# Side-chain swaps in a minibinder against a HicA family toxin

The target is a bacterial addiction module toxin of the HicA family.

Target sequence: MPSIPRRVIEASLLIKGFVKEDGTHHCYFHHEYKGKRTGSYTYTSHGSGFKEYDDNLLNQMKKQLRLKRFGEVRDLLKCPMTKDLYNEKLREDGLID

Starting minibinder: NKEEKMRERHFKIFKKYGGKKDEKGIEKLLKLIKKEEPEIYEIFMKEAKSFEDYLKELKKIYN

Structure prediction before any mutation:
Amino acid sequence: MPSIPRRVIEASLLIKGFVKEDGTHHCYFHHEYKGKRTGSYTYTSHGSGFKEYDDNLLNQMKKQLRLKRFGEVRDLLKCPMTKDLYNEKLREDGLID
Amino acid sequence: NKEEKMRERHFKIFKKYGGKKDEKGIEKLLKLIKKEEPEIYEIFMKEAKSFEDYLKELKKIYN
């Protein structure tokens, strides 16, 4: 599958209910629902070697995002998984109310 | 770099029209995003439902 640019990943997460926490080496994105952190998170790296994320890098995010399938990681970080759909998946899995 | 310059240009347009709540100016910006960053445009269009949503989500993207 084509790589996803870091800027697209970061924009998608911000639009889909993740709150950014920028650090020295990494930028963390923590998912929130009804004003509270849900436990889902991921991070991007600041370095020039991390401008695009291939399938190997994206697959490392799967457990952090608490998604069951790799295809869902791509759906969240681009399309078509919306903020509301991601929240519903977490609710179906018993991870949020 | 080229991506940072493009994002700065889009943000400058957002500041000009977003602060005035200029719907036509924001529509012009959305057309530029559709042309220059189509992946972000597609994500944005699936989430934003109102003009206020457009302003809120654009601020997150072009801070």

All structures and binding effects here come from computational models of the complex, and none has been measured.

## The surface around target Ile15

Round 1 is Glu57Phe, in binder helix 4, and the modelled interaction gets much stronger. The glutamate only grazes target Ile15, whereas the phenylalanine rests against it. An aromatic ring probably covers this hydrophobic side chain better than a carboxylate, which prefers water. Elsewhere, binder Ile40 reaches target Arg7, binder Glu47 meets target Lys16, and binder Lys49 forms a salt bridge with target Asp84, while binder Glu3 and Lys46 loosen from target Arg7 and Cys79, respectively. This variant becomes the baseline, the best design so far, on which further swaps are made.

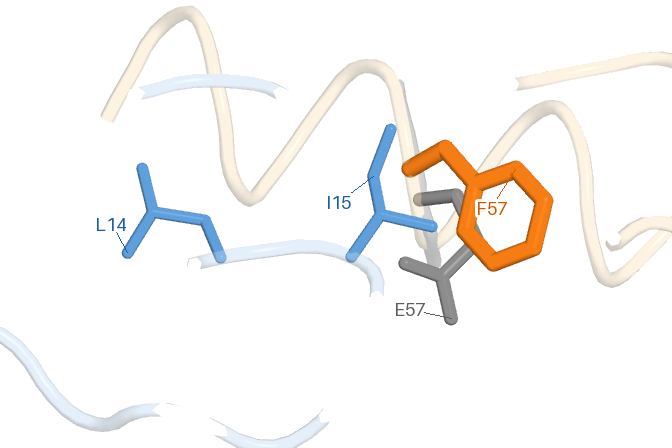
Glu57Phe beside target Leu14 and Ile15, with the old side chain in gray, the new one in orange and target residues in blue. Dashes in these pictures mark polar contacts in a single prediction; the description keeps to bonds found in a majority of the models.

Round 2, Ile43Asp in helix 3, is predicted to be strongly deleterious. The isoleucine nestles against target Ser12, Ile15 and Lys78, but with aspartate the binder cannot be placed reliably. The likely problem is a short, charged side chain where nonpolar packing is needed. Ile43 stays.

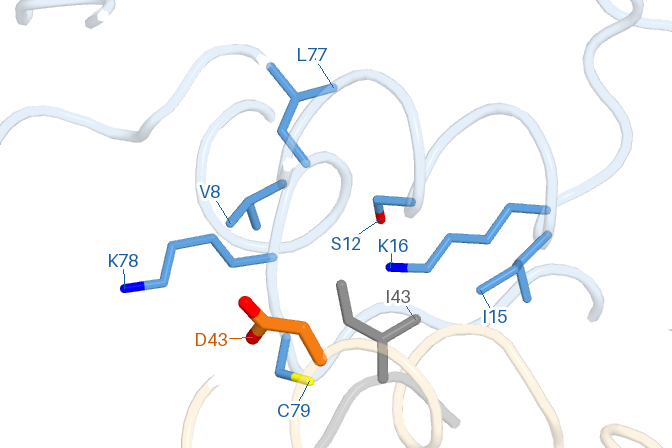
Ile43Asp, overlaid on the earlier design's pose, among target Ser12, Ile15, Lys78 and their neighbors.

In round 3, Arg7Gln + Phe44Gly weakens the modelled interaction and is dropped. In helix 1, the glutamine keeps contact with target Arg7 and removes a close pairing of positive charges. In helix 3, glycine gives up most of the phenylalanine's contact with target Ile15 and may also loosen the helix. That makes glycine the likelier culprit, though the two effects are not separated.

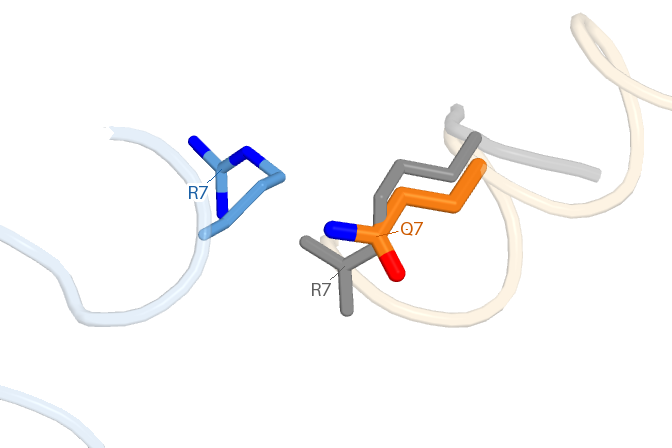
The binder's Arg7Gln swap next to target Arg7.

## Helices 1 and 3, facing target Arg7 and the Cys79 loop

Round 4 tries Lys46Asn in helix 3, with a neutral prediction. The lysine only skims target Cys79, Pro80 and Thr82. Asparagine settles against Cys79 and Pro80 and hydrogen-bonds to the Pro80 backbone. However, binder Glu47 loses target Lys16, and binder Lys60 loses a hydrogen bond to the backbone of target Leu14. The gains and losses may cancel, and the baseline keeps its lysine.

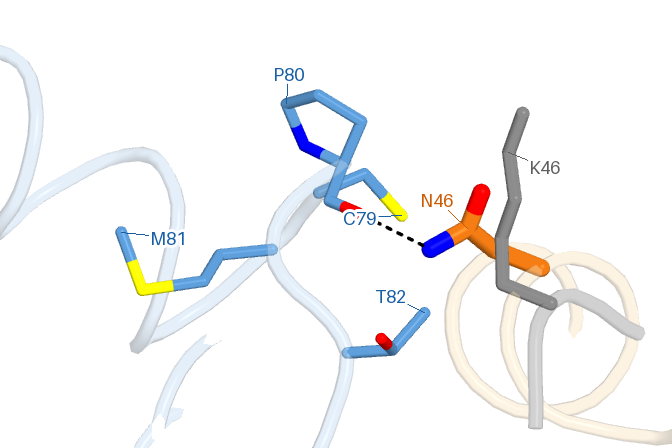
Lys46Asn alongside target Cys79, Pro80, Met81 and Thr82.

With Arg7Trp in round 5, the modelled interaction is essentially unchanged. The like-charge pairing with target Arg7 disappears, but the tryptophan finds no lasting contact of its own. Binder Glu3 regains a salt bridge to target Arg7 and binder Lys46 returns to target Cys79, without a net benefit. The swap is not kept.

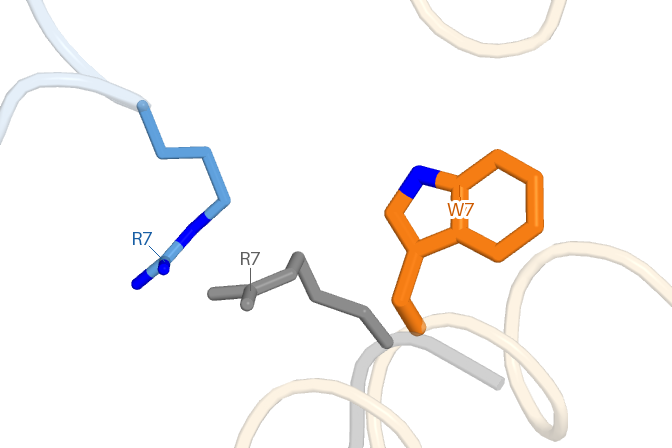
The binder's Arg7Trp swap, shown with target Arg7.

Round 6 is Ile43Glu, and the modelled interaction gets far weaker. Glutamate is longer than aspartate, yet again no dependable binding arrangement replaces the isoleucine's fit against target Ser12, Ile15 and Lys78. Both acids fare badly, which suggests that the trouble is burying a negative charge, whatever its reach. The baseline stands.

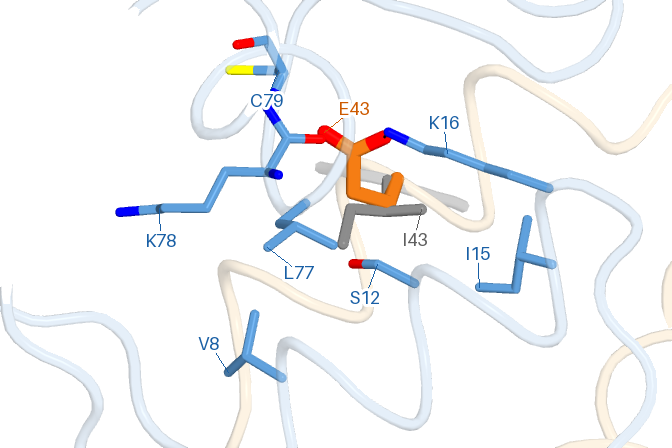
Ile43Glu with target residues including Val8, Ser12, Ile15 and Lys78.

Glu42Lys, in round 7, is predicted to be neutral and is set aside. Either side chain at this helix 3 position lies against target Cys79. Since reversing the charge makes little difference, the contact probably uses the hydrocarbon stretch that both residues share.

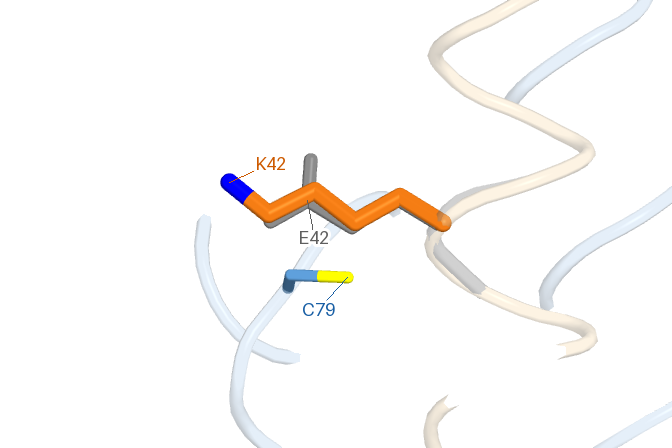
Glu42Lys next to target Cys79.

## Helix 3 opposite target Ile15

For round 8, Phe44Arg, the prediction is strongly deleterious. The phenylalanine leans on target Ile15, while the arginine variant has no trustworthy placement on the target. A charged guanidinium group presumably suits this hydrophobic neighborhood poorly and may disturb the binder's own packing. The swap is discarded.

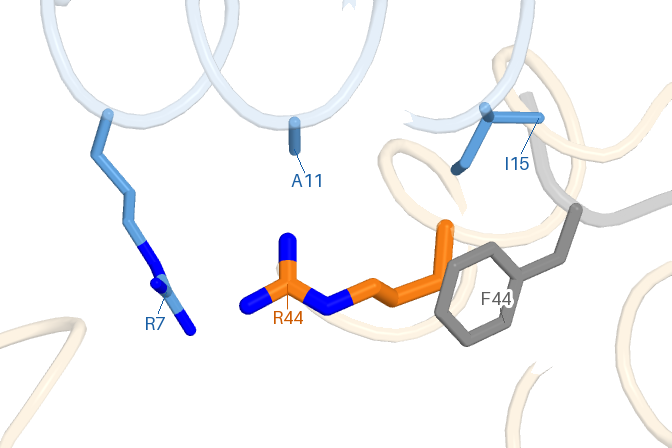
Phe44Arg, overlaid on the earlier design's pose, with target Arg7, Ala11 and Ile15.

Round 9 tries Phe44Ile, and the modelled interaction gets stronger. Direct contact does not explain this, because isoleucine touches target Ile15 less than phenylalanine does. Binder Lys46 does gain contact with target Pro80, so a smaller hydrophobic residue may let helix 3 seat more comfortably. Ile44 joins Phe57 in the baseline.

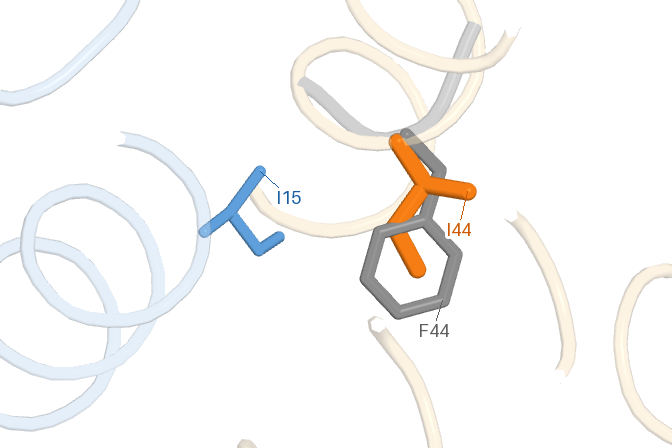
Phe44Ile near target Ile15.

## The Ile15 patch and its flanks

Round 10 combines Arg7Val + Lys46Asn and is predicted to be beneficial. Valine lies against target Arg7 without bringing a positive charge of its own. Asparagine trades the lysine's packing against target Pro80 and Thr82 for contact with Cys79 and a hydrogen bond to the Pro80 backbone.

Binder Glu3 and Glu37 also close in on target Arg7, although binder Ile61 loses a backbone hydrogen bond to it, and binder Glu47 shifts its packing from target Lys16 to Lys83. The neutral result for Lys46Asn alone hints that valine matters, but it comes from a baseline with Phe44, so the credit belongs to the pair. Both swaps are carried forward.

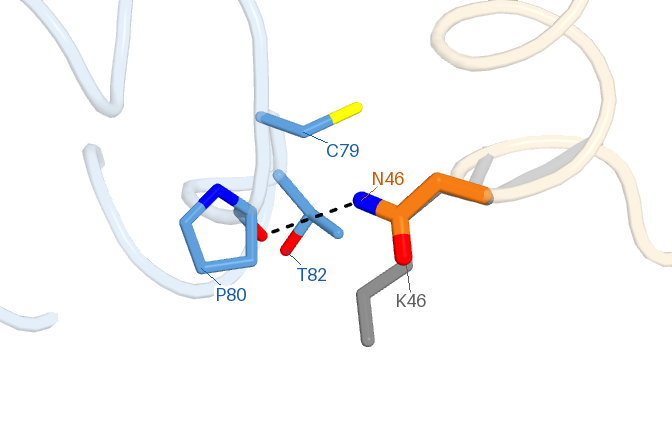
Lys46Asn beside target Cys79, Pro80 and Thr82.

In round 11, Ile44Trp + Phe57Leu makes the modelled interaction much weaker. Both new side chains contact target Ile15, which Ile44 hardly reaches, so simply touching that residue is not enough. Tryptophan may crowd the patch, leucine may cover it less well than the ring, and binder Lys60 now sits near the like charge of target Lys83. The loss cannot be assigned to either swap alone, and neither is kept.

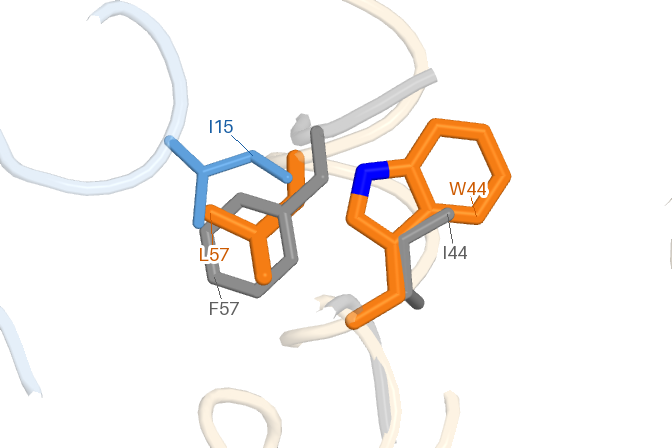
Ile44Trp + Phe57Leu around target Ile15.

Round 12, Val7Trp, is predicted to be deleterious, so valine stays. Tryptophan contacts target Arg7 here, as valine does, but binder Glu3 loses its hold on that arginine. In round 5 tryptophan merely matches arginine, and both results fit the idea that its bulk offsets the benefit of removing the charge.

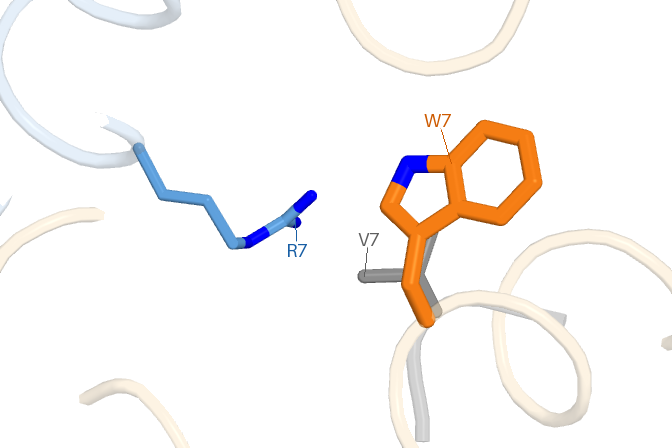
The binder's Val7Trp swap next to target Arg7.

## Along helix 3, from target Arg7 to Lys83

Glu42Asp in round 13 leaves the modelled interaction about where it is. The shorter aspartate only brushes target Cys79, where glutamate makes fuller contact. Together with the lysine result, this suggests that binder position 42 contributes little. The baseline retains Glu42.

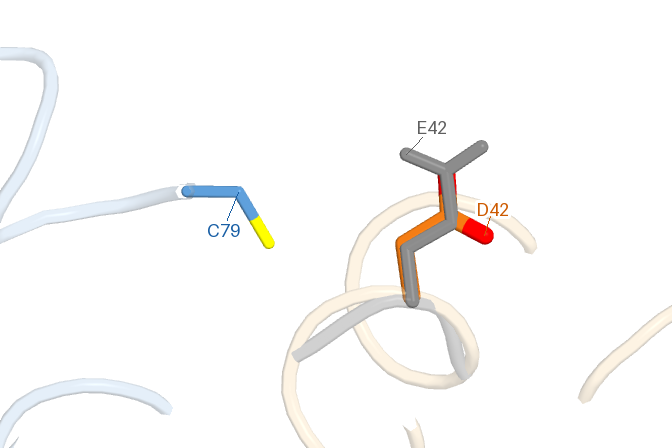
Glu42Asp near target Cys79.

Round 14 pairs Glu3Trp + Glu47Gln, and the prediction is strongly deleterious. In helix 1, tryptophan gives up the glutamate's contact with target Arg7 and finds no stable replacement. In helix 3, glutamine keeps target Ile15, Thr82 and the hydrogen bond to the Lys83 backbone, but no longer packs against Lys83. Each swap removes a negative charge near a positive target residue, so either or both could be responsible. Both glutamates stay.

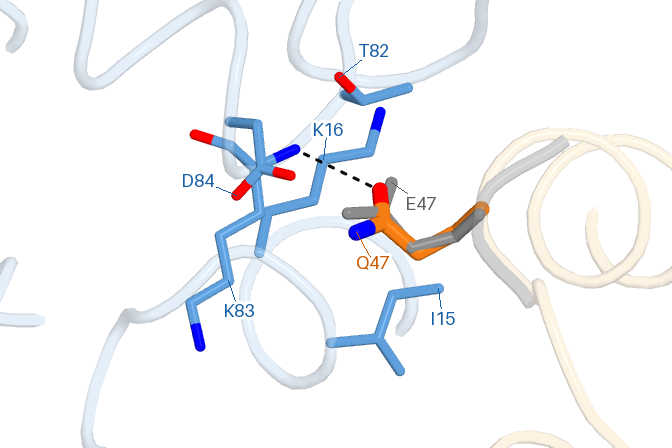
Glu47Gln among target Ile15, Lys16, Thr82, Lys83 and Asp84.

Ile40Leu, in round 15, is predicted to be neutral. The isoleucine, in helix 3, fits against target Arg7, Val8 and Ala11. Leucine only grazes Arg7 and Ala11, and binder Ile43 also loses target Ile15. The contacts do not explain why this costs so little, and the baseline is unchanged.

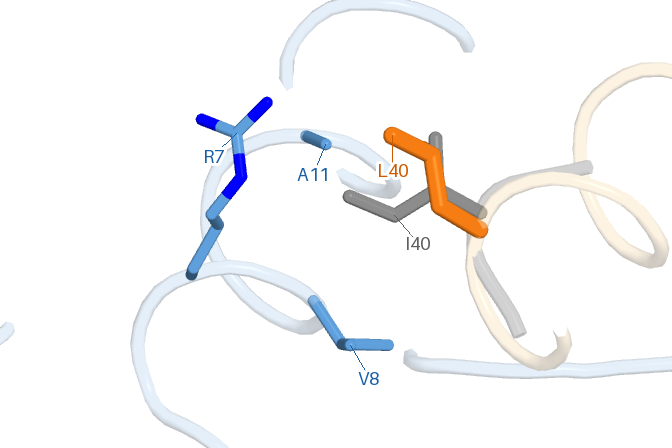
Ile40Leu facing target Arg7, Val8 and Ala11.

Round 16 is Glu47Asp, and the modelled interaction holds steady. Aspartate preserves the contacts with target Ile15 and Thr82 and the hydrogen bond to the Lys83 backbone, while its packing moves from Lys83 to Lys16. Either acid apparently serves near these two target lysines. Glu47 is retained.

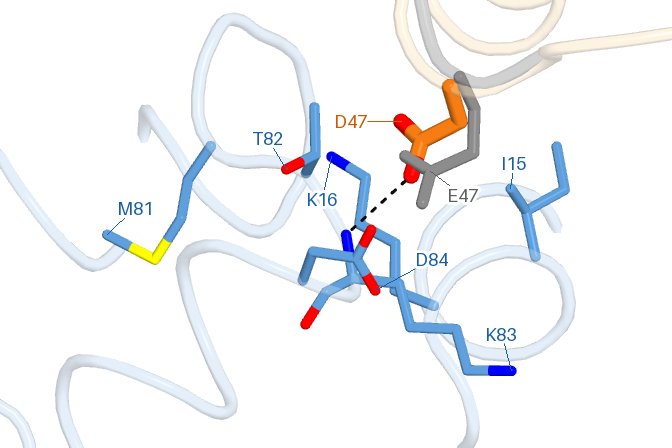
Glu47Asp with target residues including Ile15, Lys16, Thr82 and Lys83.

## The interface as a whole

The best design is the round 10 baseline, carrying Arg7Val + Phe44Ile + Lys46Asn + Glu57Phe. Its modelled interaction is much stronger than that of the starting design, and its interface is predicted with confidence.

Final sequence: NKEEKMVERHFKIFKKYGGKKDEKGIEKLLKLIKKEEPEIYEIIMNEAKSFEDYLKFLKKIYN

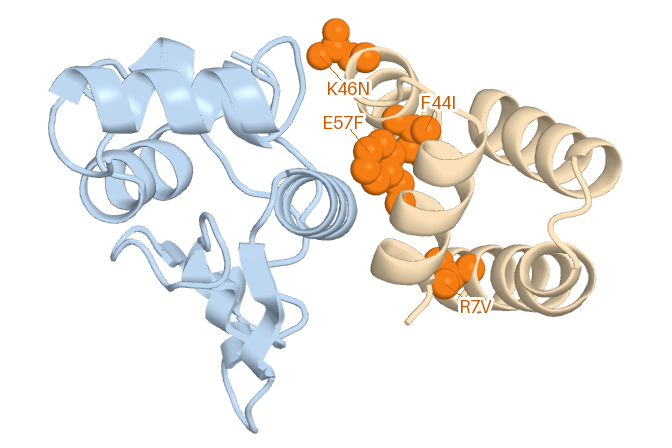
The final complex, with the target in pale blue, the binder in pale orange and the side chains that differ from the start as orange spheres.

The predictions favor a binder that covers target Ile15 and its helix with hydrophobic side chains. Binder Phe57 and Ile43 have the clearest support, with Ile40 and Ile61 extending the patch and leucine tolerated at 40. At binder position 44 they prefer a medium-sized hydrophobic residue, isoleucine over phenylalanine.

Around that patch, the models favor a small, uncharged Val7 opposite target Arg7, together with Asn46 bonding to the backbone of target Pro80. Binder Glu37, Glu39 and Lys49 form salt bridges to target Arg7, Lys78 and Asp84, respectively, though no swap tests them. Binder position 47 accepts either acid, and position 42 accepts either charge.

The predictions most clearly disfavor an acid at binder position 43 or arginine at 44, and tryptophan is a poorer choice than valine at 7. Glycine or tryptophan at 44, leucine at 57 and removal of the acids at 3 and 47 also call for caution, although each is seen only as part of a paired swap.